# Maturing a nanobody against a HicB family protein, one mutant at a time

The target is a bacterial HicB family protein.

Target sequence: MSYLKYKGYLGTIEPDLETGELFGKLAFIRDLITYEAETLKALEKAFQESVDGYLESCAELGKSPDQPFKGTFNVRISPELHRKAVLASSNSLNAFVSDAIQEKLMRLGA

Starting nanobody (VHH), numbered straight along the chain: QVQLQESGGGLVQAGGSLRLSCAASGSLSIGAYMGWYRQAPGKEREFVATIGSYGRPKYADSVKGRFTISRDNAKNTVYLQMNSLKPEDTAVYYCAVSENYLAWRRGEAGYWGQGTQVTVSS

Structure prediction before any mutation:
Amino acid sequence: MSYLKYKGYLGTIEPDLETGELFGKLAFIRDLITYEAETLKALEKAFQESVDGYLESCAELGKSPDQPFKGTFNVRISPELHRKAVLASSNSLNAFVSDAIQEKLMRLGA
Amino acid sequence: QVQLQESGGGLVQAGGSLRLSCAASGSLSIGAYMGWYRQAPGKEREFVATIGSYGRPKYADSVKGRFTISRDNAKNTVYLQMNSLKPEDTAVYYCAVSENYLAWRRGEAGYWGQGTQVTVSS
Repeated sequence: MSYLKYKGYLGTIEPDLETGELFGKLAFIRDLITYEAETLKALEKAFQESVDGYLESCAELGKSPDQPFKGTFNVRISPELHRKAVLASSNSLNAFVSDAIQEKLMRLGA
Repeated sequence: QVQLQESGGGLVQAGGSLRLSCAASGSLSIGAYMGWYRQAPGKEREFVATIGSYGRPKYADSVKGRFTISRDNAKNTVYLQMNSLKPEDTAVYYCAVSENYLAWRRGEAGYWGQGTQVTVSS
């Protein structure tokens, strides 16, 4: 799945099969910001305008904009993996998990 | 668990203005879209305008430039300023809320008000 990118935000690309239009939303944040258009080129413009509108609205209201990828997330893993990860961690489970993610990403060519 | 109360409807001459209000009670999630649909006698219900907690409002083409939607997040209240009203704007105006914009566009909002009548006389 490819994402639109602008000013550090990601945007989804989704078809509306009932209307034949395209739509999307800002991904990986709690606030709901959406955009729509008839073509991919127009959707990219609508996405960029929606990011700008979001930032403008936050500034006007005195709210810090939500940011994707704060480095904190919740996952569910098997109890066995959880126990092994804790026991294998020396000083920091966070560091252990970060290293594991990095190793996995390197194997995928990321 | 969301209840919607519309107000501000009435009778107005063509070219006039009205301001509709819709107050939501109960718990709204962050980012819920609030807005308006309308239904004239013998016609299908149609989208008018919607606004999320943040970002820019969205309008049907038939009302762009004449209607302005705004929102007070602290009061969970949405407003529709309707200017340059035409007899074709005569309808029952329904307030609606949804957390899913696509469902909102399809008229499949999770919560609806009872509606307020707007009548534009020539």

The structures are all predicted, and binding changes were judged by a structure prediction model, never measured in the lab.

## L102R

L102 sits in CDR3 of the binder. The starting design has no confidently placed pose, so I can't say what this leucine touches. The mutation swaps a greasy side chain for a long, positively charged one.

Predicted consequence of L102R: binding is preserved, at about the incumbent's level. The starting design stays the incumbent. In the model, R102 now lies against the target's F23. An arginine can rest its long chain on an aromatic ring, which may be why losing the leucine costs nothing.

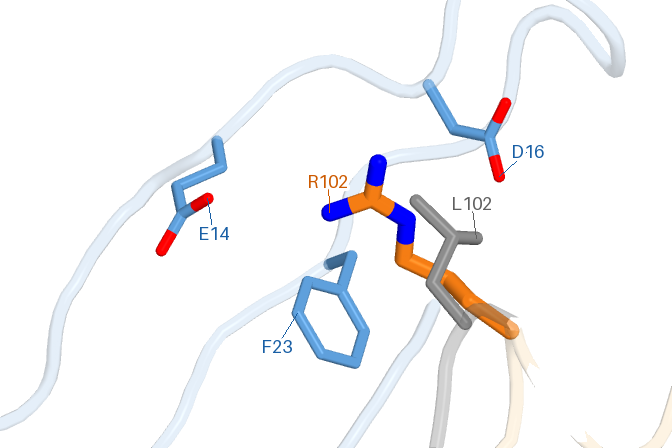
L102R in close-up, with the old side chain gray, the new one orange, and the target's E14, D16 and F23 blue. Only one of the repeated predictions is pictured each time, with dashes for its possible hydrogen bonds; some don't hold up in repeat predictions, and the text doesn't count them.

## G55Y + Y101D

This mutant makes two changes to the starting design. G55Y puts a bulky aromatic ring in CDR2 where there was no side chain, and Y101D replaces a CDR3 tyrosine with a small acid. The old contacts of both are unknown, again for want of a reliable pose.

According to the structural model, the pair decreases binding to the target, so the incumbent stands. Neither new residue can be placed with confidence. One possible reason is that D101 brings negative charge towards a target surface that already has acids such as E36, but the two mutations can't be separated here.

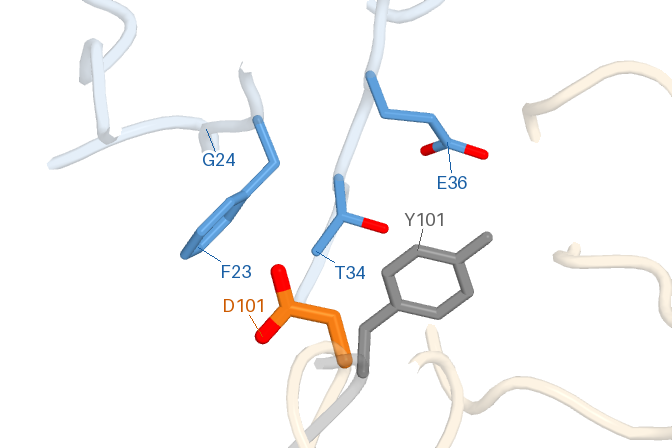
Y101D in close-up, with the target's F23, G24, T34 and E36.

## R105H + R106I

Both mutations are in CDR3, and both remove an arginine: R105 becomes histidine and R106 becomes isoleucine. What the arginines were doing in the starting design isn't clear.

For the variant carrying R105H and R106I on the binder, predicted affinity is roughly matched to the incumbent, which stays in place. The new side chains have no dependable position either, so the contacts don't explain why giving up this much positive charge is tolerated.

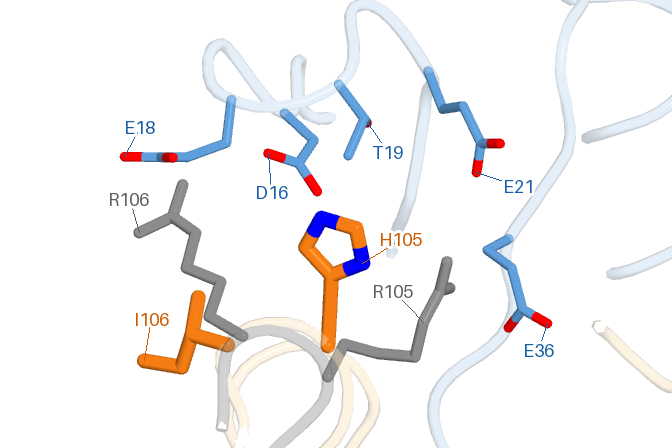
R105H and R106I in close-up, with the target's D16, E18, T19, E21 and E36.

## Y33A + Y101T + L102H

Three mutations here. Y33A cuts a CDR1 tyrosine down to a methyl group, Y101T removes the CDR3 aromatic ring, and L102H puts a polar ring where the leucine was. All three start from residues with no trustworthy pose.

Predicted consequence of Y33A, Y101T and L102H together: weakened binding. The starting design remains the incumbent. No new contacts can be read from the model. Losing two tyrosine rings at once probably removes a lot of contact surface, though the mutant doesn't show which loss matters.

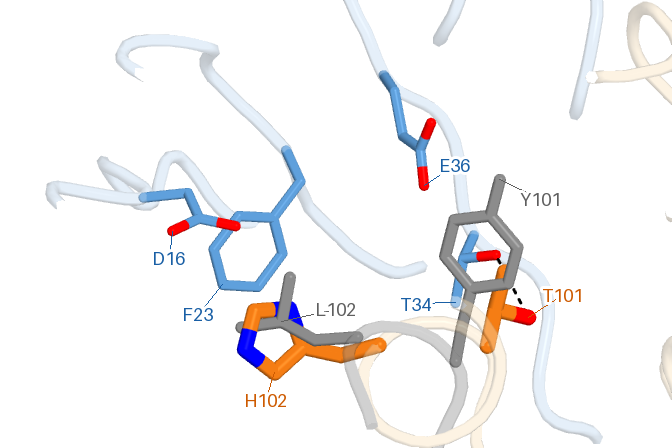
Y101T and L102H in close-up, with the target's D16, F23, T34 and E36.

## L102R + W104M

L102R returns, this time with W104M, which trades a large CDR3 tryptophan for a slimmer, flexible methionine. In the incumbent, neither original residue has a contact that can be trusted.

According to the structural model, this pair increases binding to the target, and it becomes the new incumbent. The pose is now clear enough to read: R102 forms a salt bridge with the target's D16 and lies against F23, while M104 has no lasting contact with the target. Since L102R alone left binding about level, W104M seems to be needed for the gain, perhaps because a smaller side chain lets the loop settle.

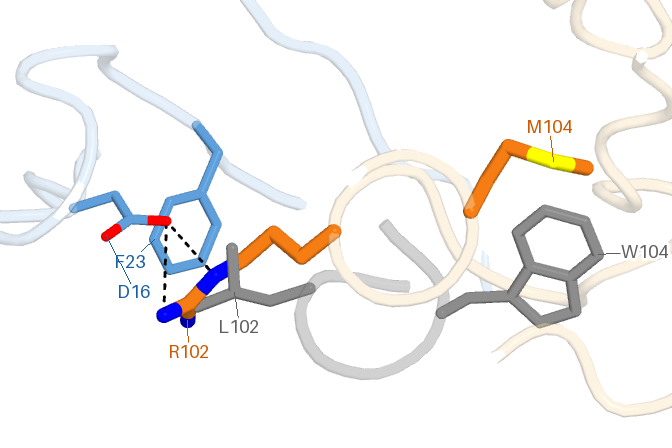
L102R and W104M in close-up, with the target's D16 and F23.

## Y101K

With a readable pose, Y101 has a visible job. This CDR3 tyrosine hydrogen-bonds to the target's E21 and packs against E36. The mutation replaces it with lysine.

For the variant Y101K on the binder, affinity is predicted to be decreased relative to the incumbent, which is kept. On paper a positive charge should like two glutamates, yet K101 has no reliable placement. The likelier loss is the aromatic ring, which is also missing from both earlier mutants that changed Y101 and weakened.

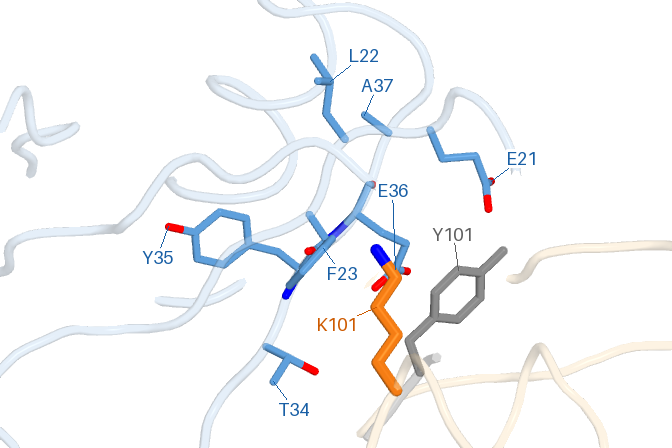
Y101K laid onto the earlier design's pose, with the target's E21, L22, F23, T34, Y35, E36 and A37.

## R56Y + R102W

R56, in CDR2, forms a salt bridge with the target's E49, although it also sits near the like-charged K45. R102 holds D16 and F23 as before. Both arginines become aromatic, R56 to tyrosine and R102 to tryptophan.

Predicted consequence of R56Y with R102W: weakened binding, and no change of incumbent. Neither ring finds a confident position. Neither can carry the positive charge that paired with E49 and D16, which is a plausible reason, but the two mutations share the blame.

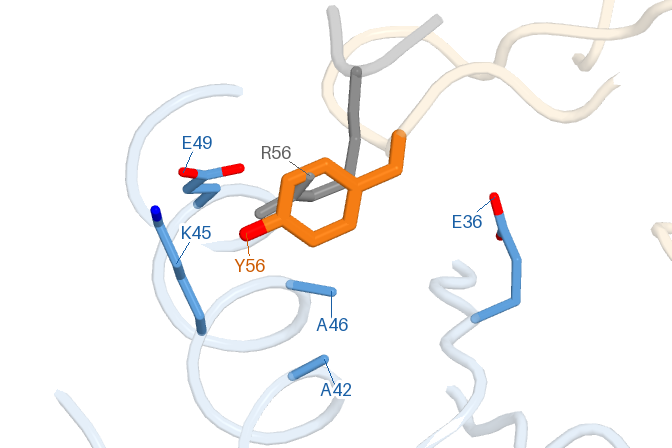
R56Y in close-up, with the target's E36, A42, K45, A46 and E49.

## Y33L

Y33, in CDR1, hydrogen-bonds to the target's T34, at both backbone and side chain, and to E36, which it also packs against. Leucine can't make any of those hydrogen bonds.

According to the structural model, Y33L leaves binding to the target about unaffected, so the incumbent carries on. The pose shifts. L33 now packs on the target's L32, and the binder's Y54 leans on the target's D31, Y54 and L61 while giving up S50. The binder's I30 loses the target's Y54 and S57. New greasy contacts probably offset the lost polar ones.

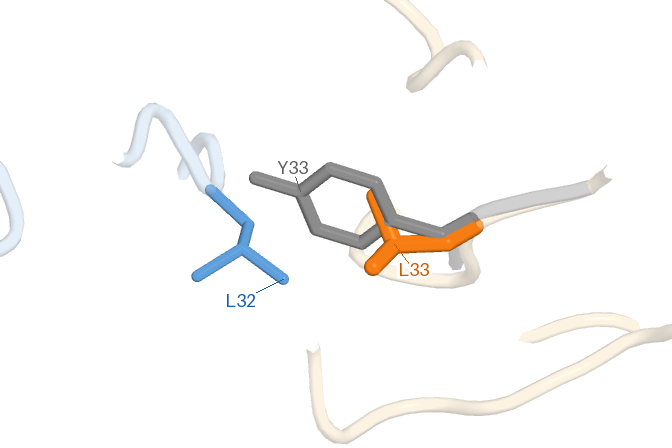
Y33L in close-up, with the old binder laid onto the new pose and the target's L32 drawn.

## Y33L + Y54G

The same Y33L is now joined by Y54G in CDR2. In the incumbent, the binder's Y54 packs on the target's I33, S50 and G53 and hydrogen-bonds to the backbone of T34. Glycine has no side chain to do any of it.

For the variant with Y33L and Y54G on the binder, predicted affinity is decreased relative to the incumbent, which holds. No confident contacts remain at either position. As Y33L alone was roughly neutral, the drop points to Y54G, most likely through the loss of the ring.

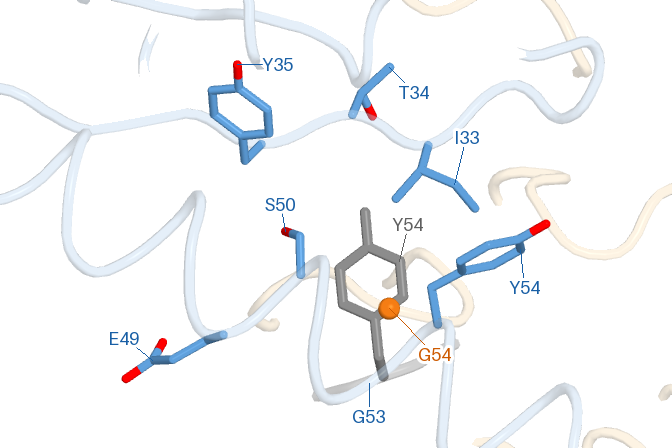
Y54G in close-up, with the target's I33, T34, Y35, E49, S50, G53 and Y54.

## Y33F + R56Y

Y33F keeps the CDR1 ring but drops the hydroxyl that bonds to T34 and E36. R56Y again removes the arginine paired with the target's E49.

Predicted consequence of Y33F with R56Y: weakened binding, with the incumbent unchanged. Neither new side chain is placed reliably. Losing the charge at position 56 is a reasonable suspect, but Y33F hasn't been seen on its own.

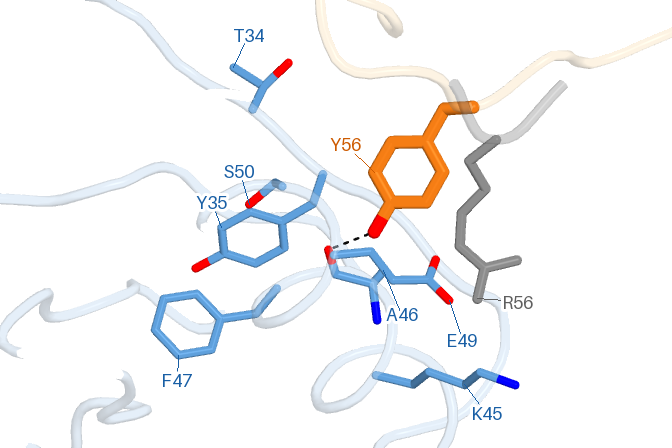
R56Y in close-up, with the target's T34, Y35, K45, A46, F47, E49 and S50.

## R102L

This mutation puts the original leucine back at 102 while keeping M104. It gives up the R102 salt bridge with the target's D16.

According to the structural model, R102L leaves binding about where it was, and the incumbent stays. L102 packs on D16 and F23. Greasy contact with F23 apparently makes up for the missing charge pair, so that salt bridge looks useful but not essential.

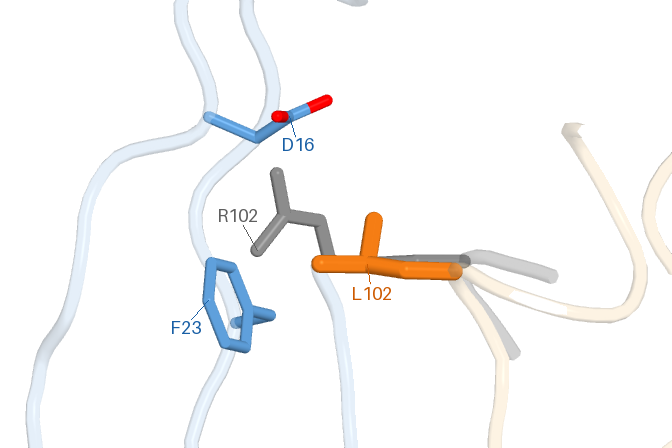
R102L in close-up, with the target's D16 and F23.

## Y33K + R56Y

Y33K replaces the CDR1 tyrosine beside T34 and E36 with a flexible positive chain, and R56Y once more takes away the partner of the target's E49.

For the variant with Y33K and R56Y on the binder, affinity is predicted to be decreased relative to the incumbent, which survives. Neither residue has a dependable contact. Every mutant with R56Y has weakened, which fits a need for positive charge near E49, though each had a second mutation.

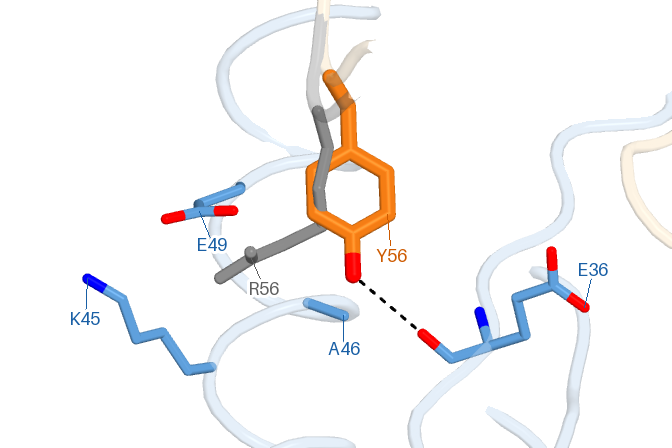
R56Y in close-up, with the target's E36, K45, A46 and E49.

## G31R + R56K + E99Q

G31, in CDR1, only grazes the target's L32 and I33, and becomes a bulky arginine. R56, still paired with E49, becomes lysine. E99, a CDR3 residue packed on L32, becomes its uncharged counterpart, glutamine.

Predicted consequence of G31R, R56K and E99Q: greatly weakened binding. The incumbent is retained. All three positions lose their reliable contacts. R56K keeps the positive charge, so charge loss there can't be the reason; crowding from G31R is one possibility, and the contacts don't settle it.

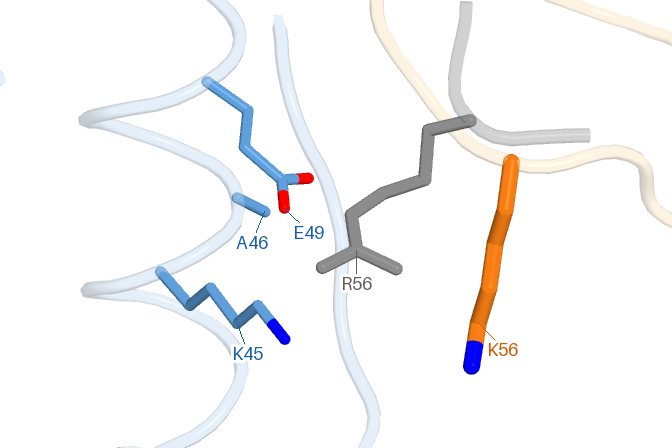
R56K in close-up, with the target's K45, A46 and E49.

## Y54F

The binder's Y54 packs on the target's I33, S50 and G53 and hydrogen-bonds to the T34 backbone. Y54F keeps the ring and removes only the hydroxyl.

According to the structural model, Y54F increases binding to the target, and it becomes the new incumbent. F54 keeps those packing contacts and adds the target's Y54. R56 moves too: it takes over the hydrogen bond to the T34 backbone, packs on Y35, and swaps its salt bridge from E49 to E36. A purely greasy ring probably suits this patch better.

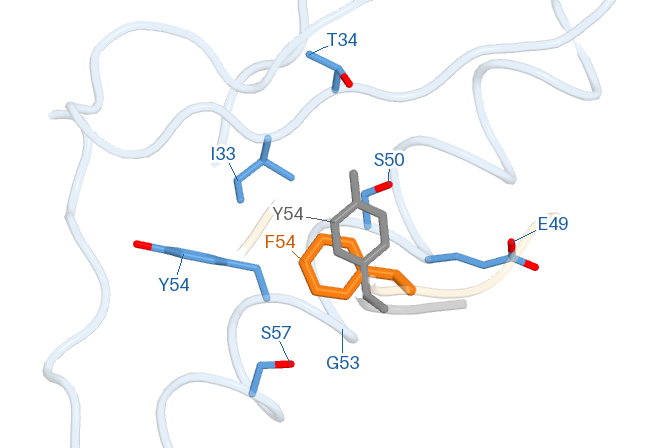
Y54F in close-up, with the target's I33, T34, E49, S50, G53, Y54 and S57.

## G52D + S53G + S98A

G52D and S53G are in CDR2, and S98A is in CDR3. None of the original residues has a lasting contact with the target.

For the variant with G52D, S53G and S98A on the binder, predicted affinity is increased relative to the incumbent, and it takes over that role. The new residues don't touch the target steadily either. The changes show up elsewhere: I30 gains the target's I33, L61 and K63 and loses D31, while R56 gives up the T34 backbone and Y35. The effect may be indirect, through loop shape, but the contacts don't say which mutation matters.

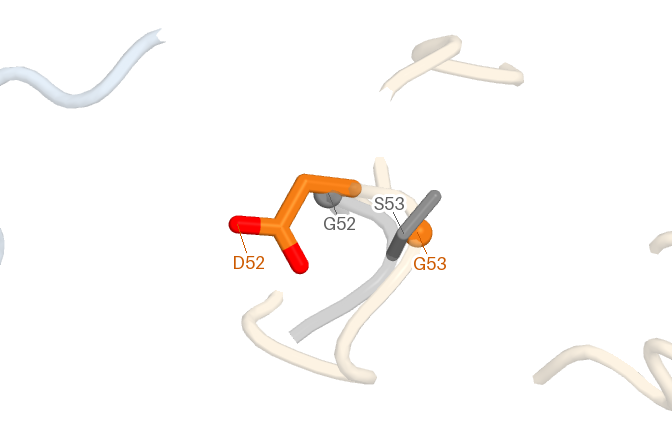
G52D and S53G in close-up, with no target residue near enough to be drawn.

## I30F + Y101R

I30, in CDR1, now packs on the target's I33, Y54, S57, L61 and K63. Y101 packs on E36. The mutations put a larger aromatic ring at 30 and a charged chain at 101.

Predicted consequence of I30F with Y101R: greatly weakened binding, so the incumbent stays. Neither new residue is placed with confidence. Y101R removes the tyrosine ring yet again, and that probably contributes; I30F can't be judged separately.

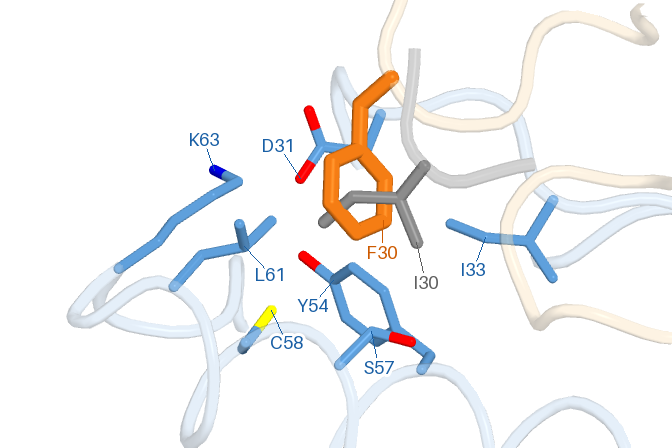
I30F in close-up, with the target's D31, I33, Y54, S57, C58, L61 and K63.

## I30Y + E99Y

I30Y tries the other common aromatic ring in the same CDR1 spot, and E99Y replaces the CDR3 glutamate that packs on the target's L32.

According to the structural model, this pair greatly decreases binding to the target, and the incumbent is kept. Y30 still packs on Y54, S57, L61 and K63 and picks up D31, but loses I33. Y99 has only marginal contact with L32 and T34. The bulkier side chains may fit less well, although the surviving contacts don't explain so large a drop.

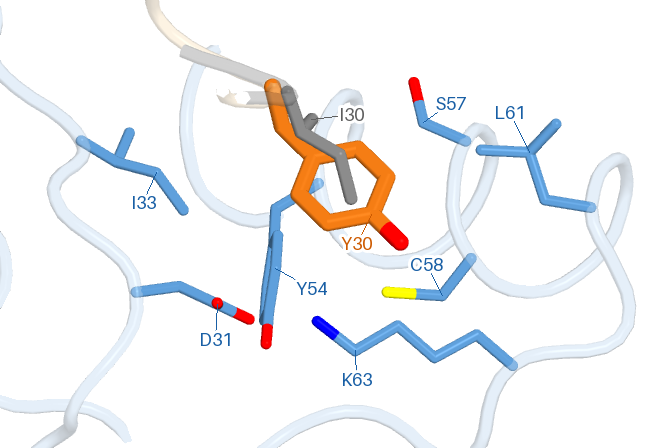
I30Y in close-up, with the target's D31, I33, Y54, S57, C58, L61 and K63.

## The best design

The overall best is the G52D + S53G + S98A mutant, which also carries L102R, W104M and Y54F. It is predicted to bind far better than the starting nanobody.

Final sequence: QVQLQESGGGLVQAGGSLRLSCAASGSLSIGAYMGWYRQAPGKEREFVATIDGFGRPKYADSVKGRFTISRDNAKNTVYLQMNSLKPEDTAVYYCAVAENYRAMRRGEAGYWGQGTQVTVSS

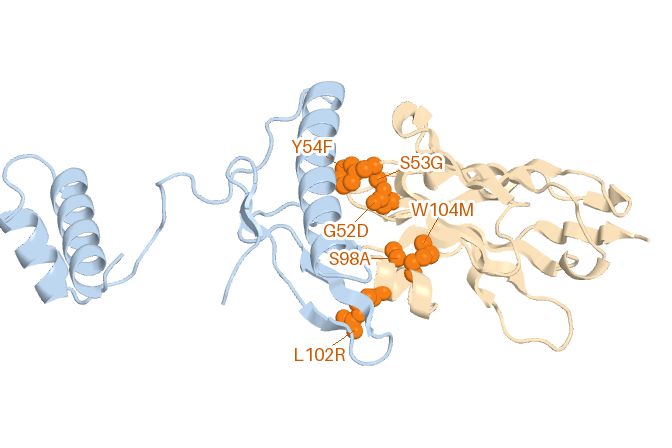
The whole final complex, with the target pale blue, the binder pale orange, and the side chains that differ from the start as orange spheres.

## What this target wants from a binder

The predictions favor a greasy core flanked by positive charge. At 54, keep an aromatic ring, preferably phenylalanine, against the target's I33, S50, G53 and Y54; glycine looks poor. At 30, isoleucine fits beside I33 and L61, and both mutants with a larger ring there fell far behind, though each carried a second mutation.

Y101 is the position to leave alone. Lysine weakens predicted binding by itself, and aspartate, threonine and arginine all appear in weakened mutants. Y33 is more forgiving, since leucine roughly holds level.

For charge, the acids D16, E18, E36 and E49 are the target's handles. In the final model R56 pairs with E49, K58 with E36, and R102 and R106 with D16. Keep R56, with the caveat that its replacements were never tried alone. R102 is optional, as leucine does about as well. K58 was never varied, and R106 only before there was a pose to trust.

Avoid stacking changes onto G31, R56 and E99 together. And don't ignore residues that touch nothing: W104M and the G52D, S53G and S98A set came with predicted gains that direct contacts can't account for.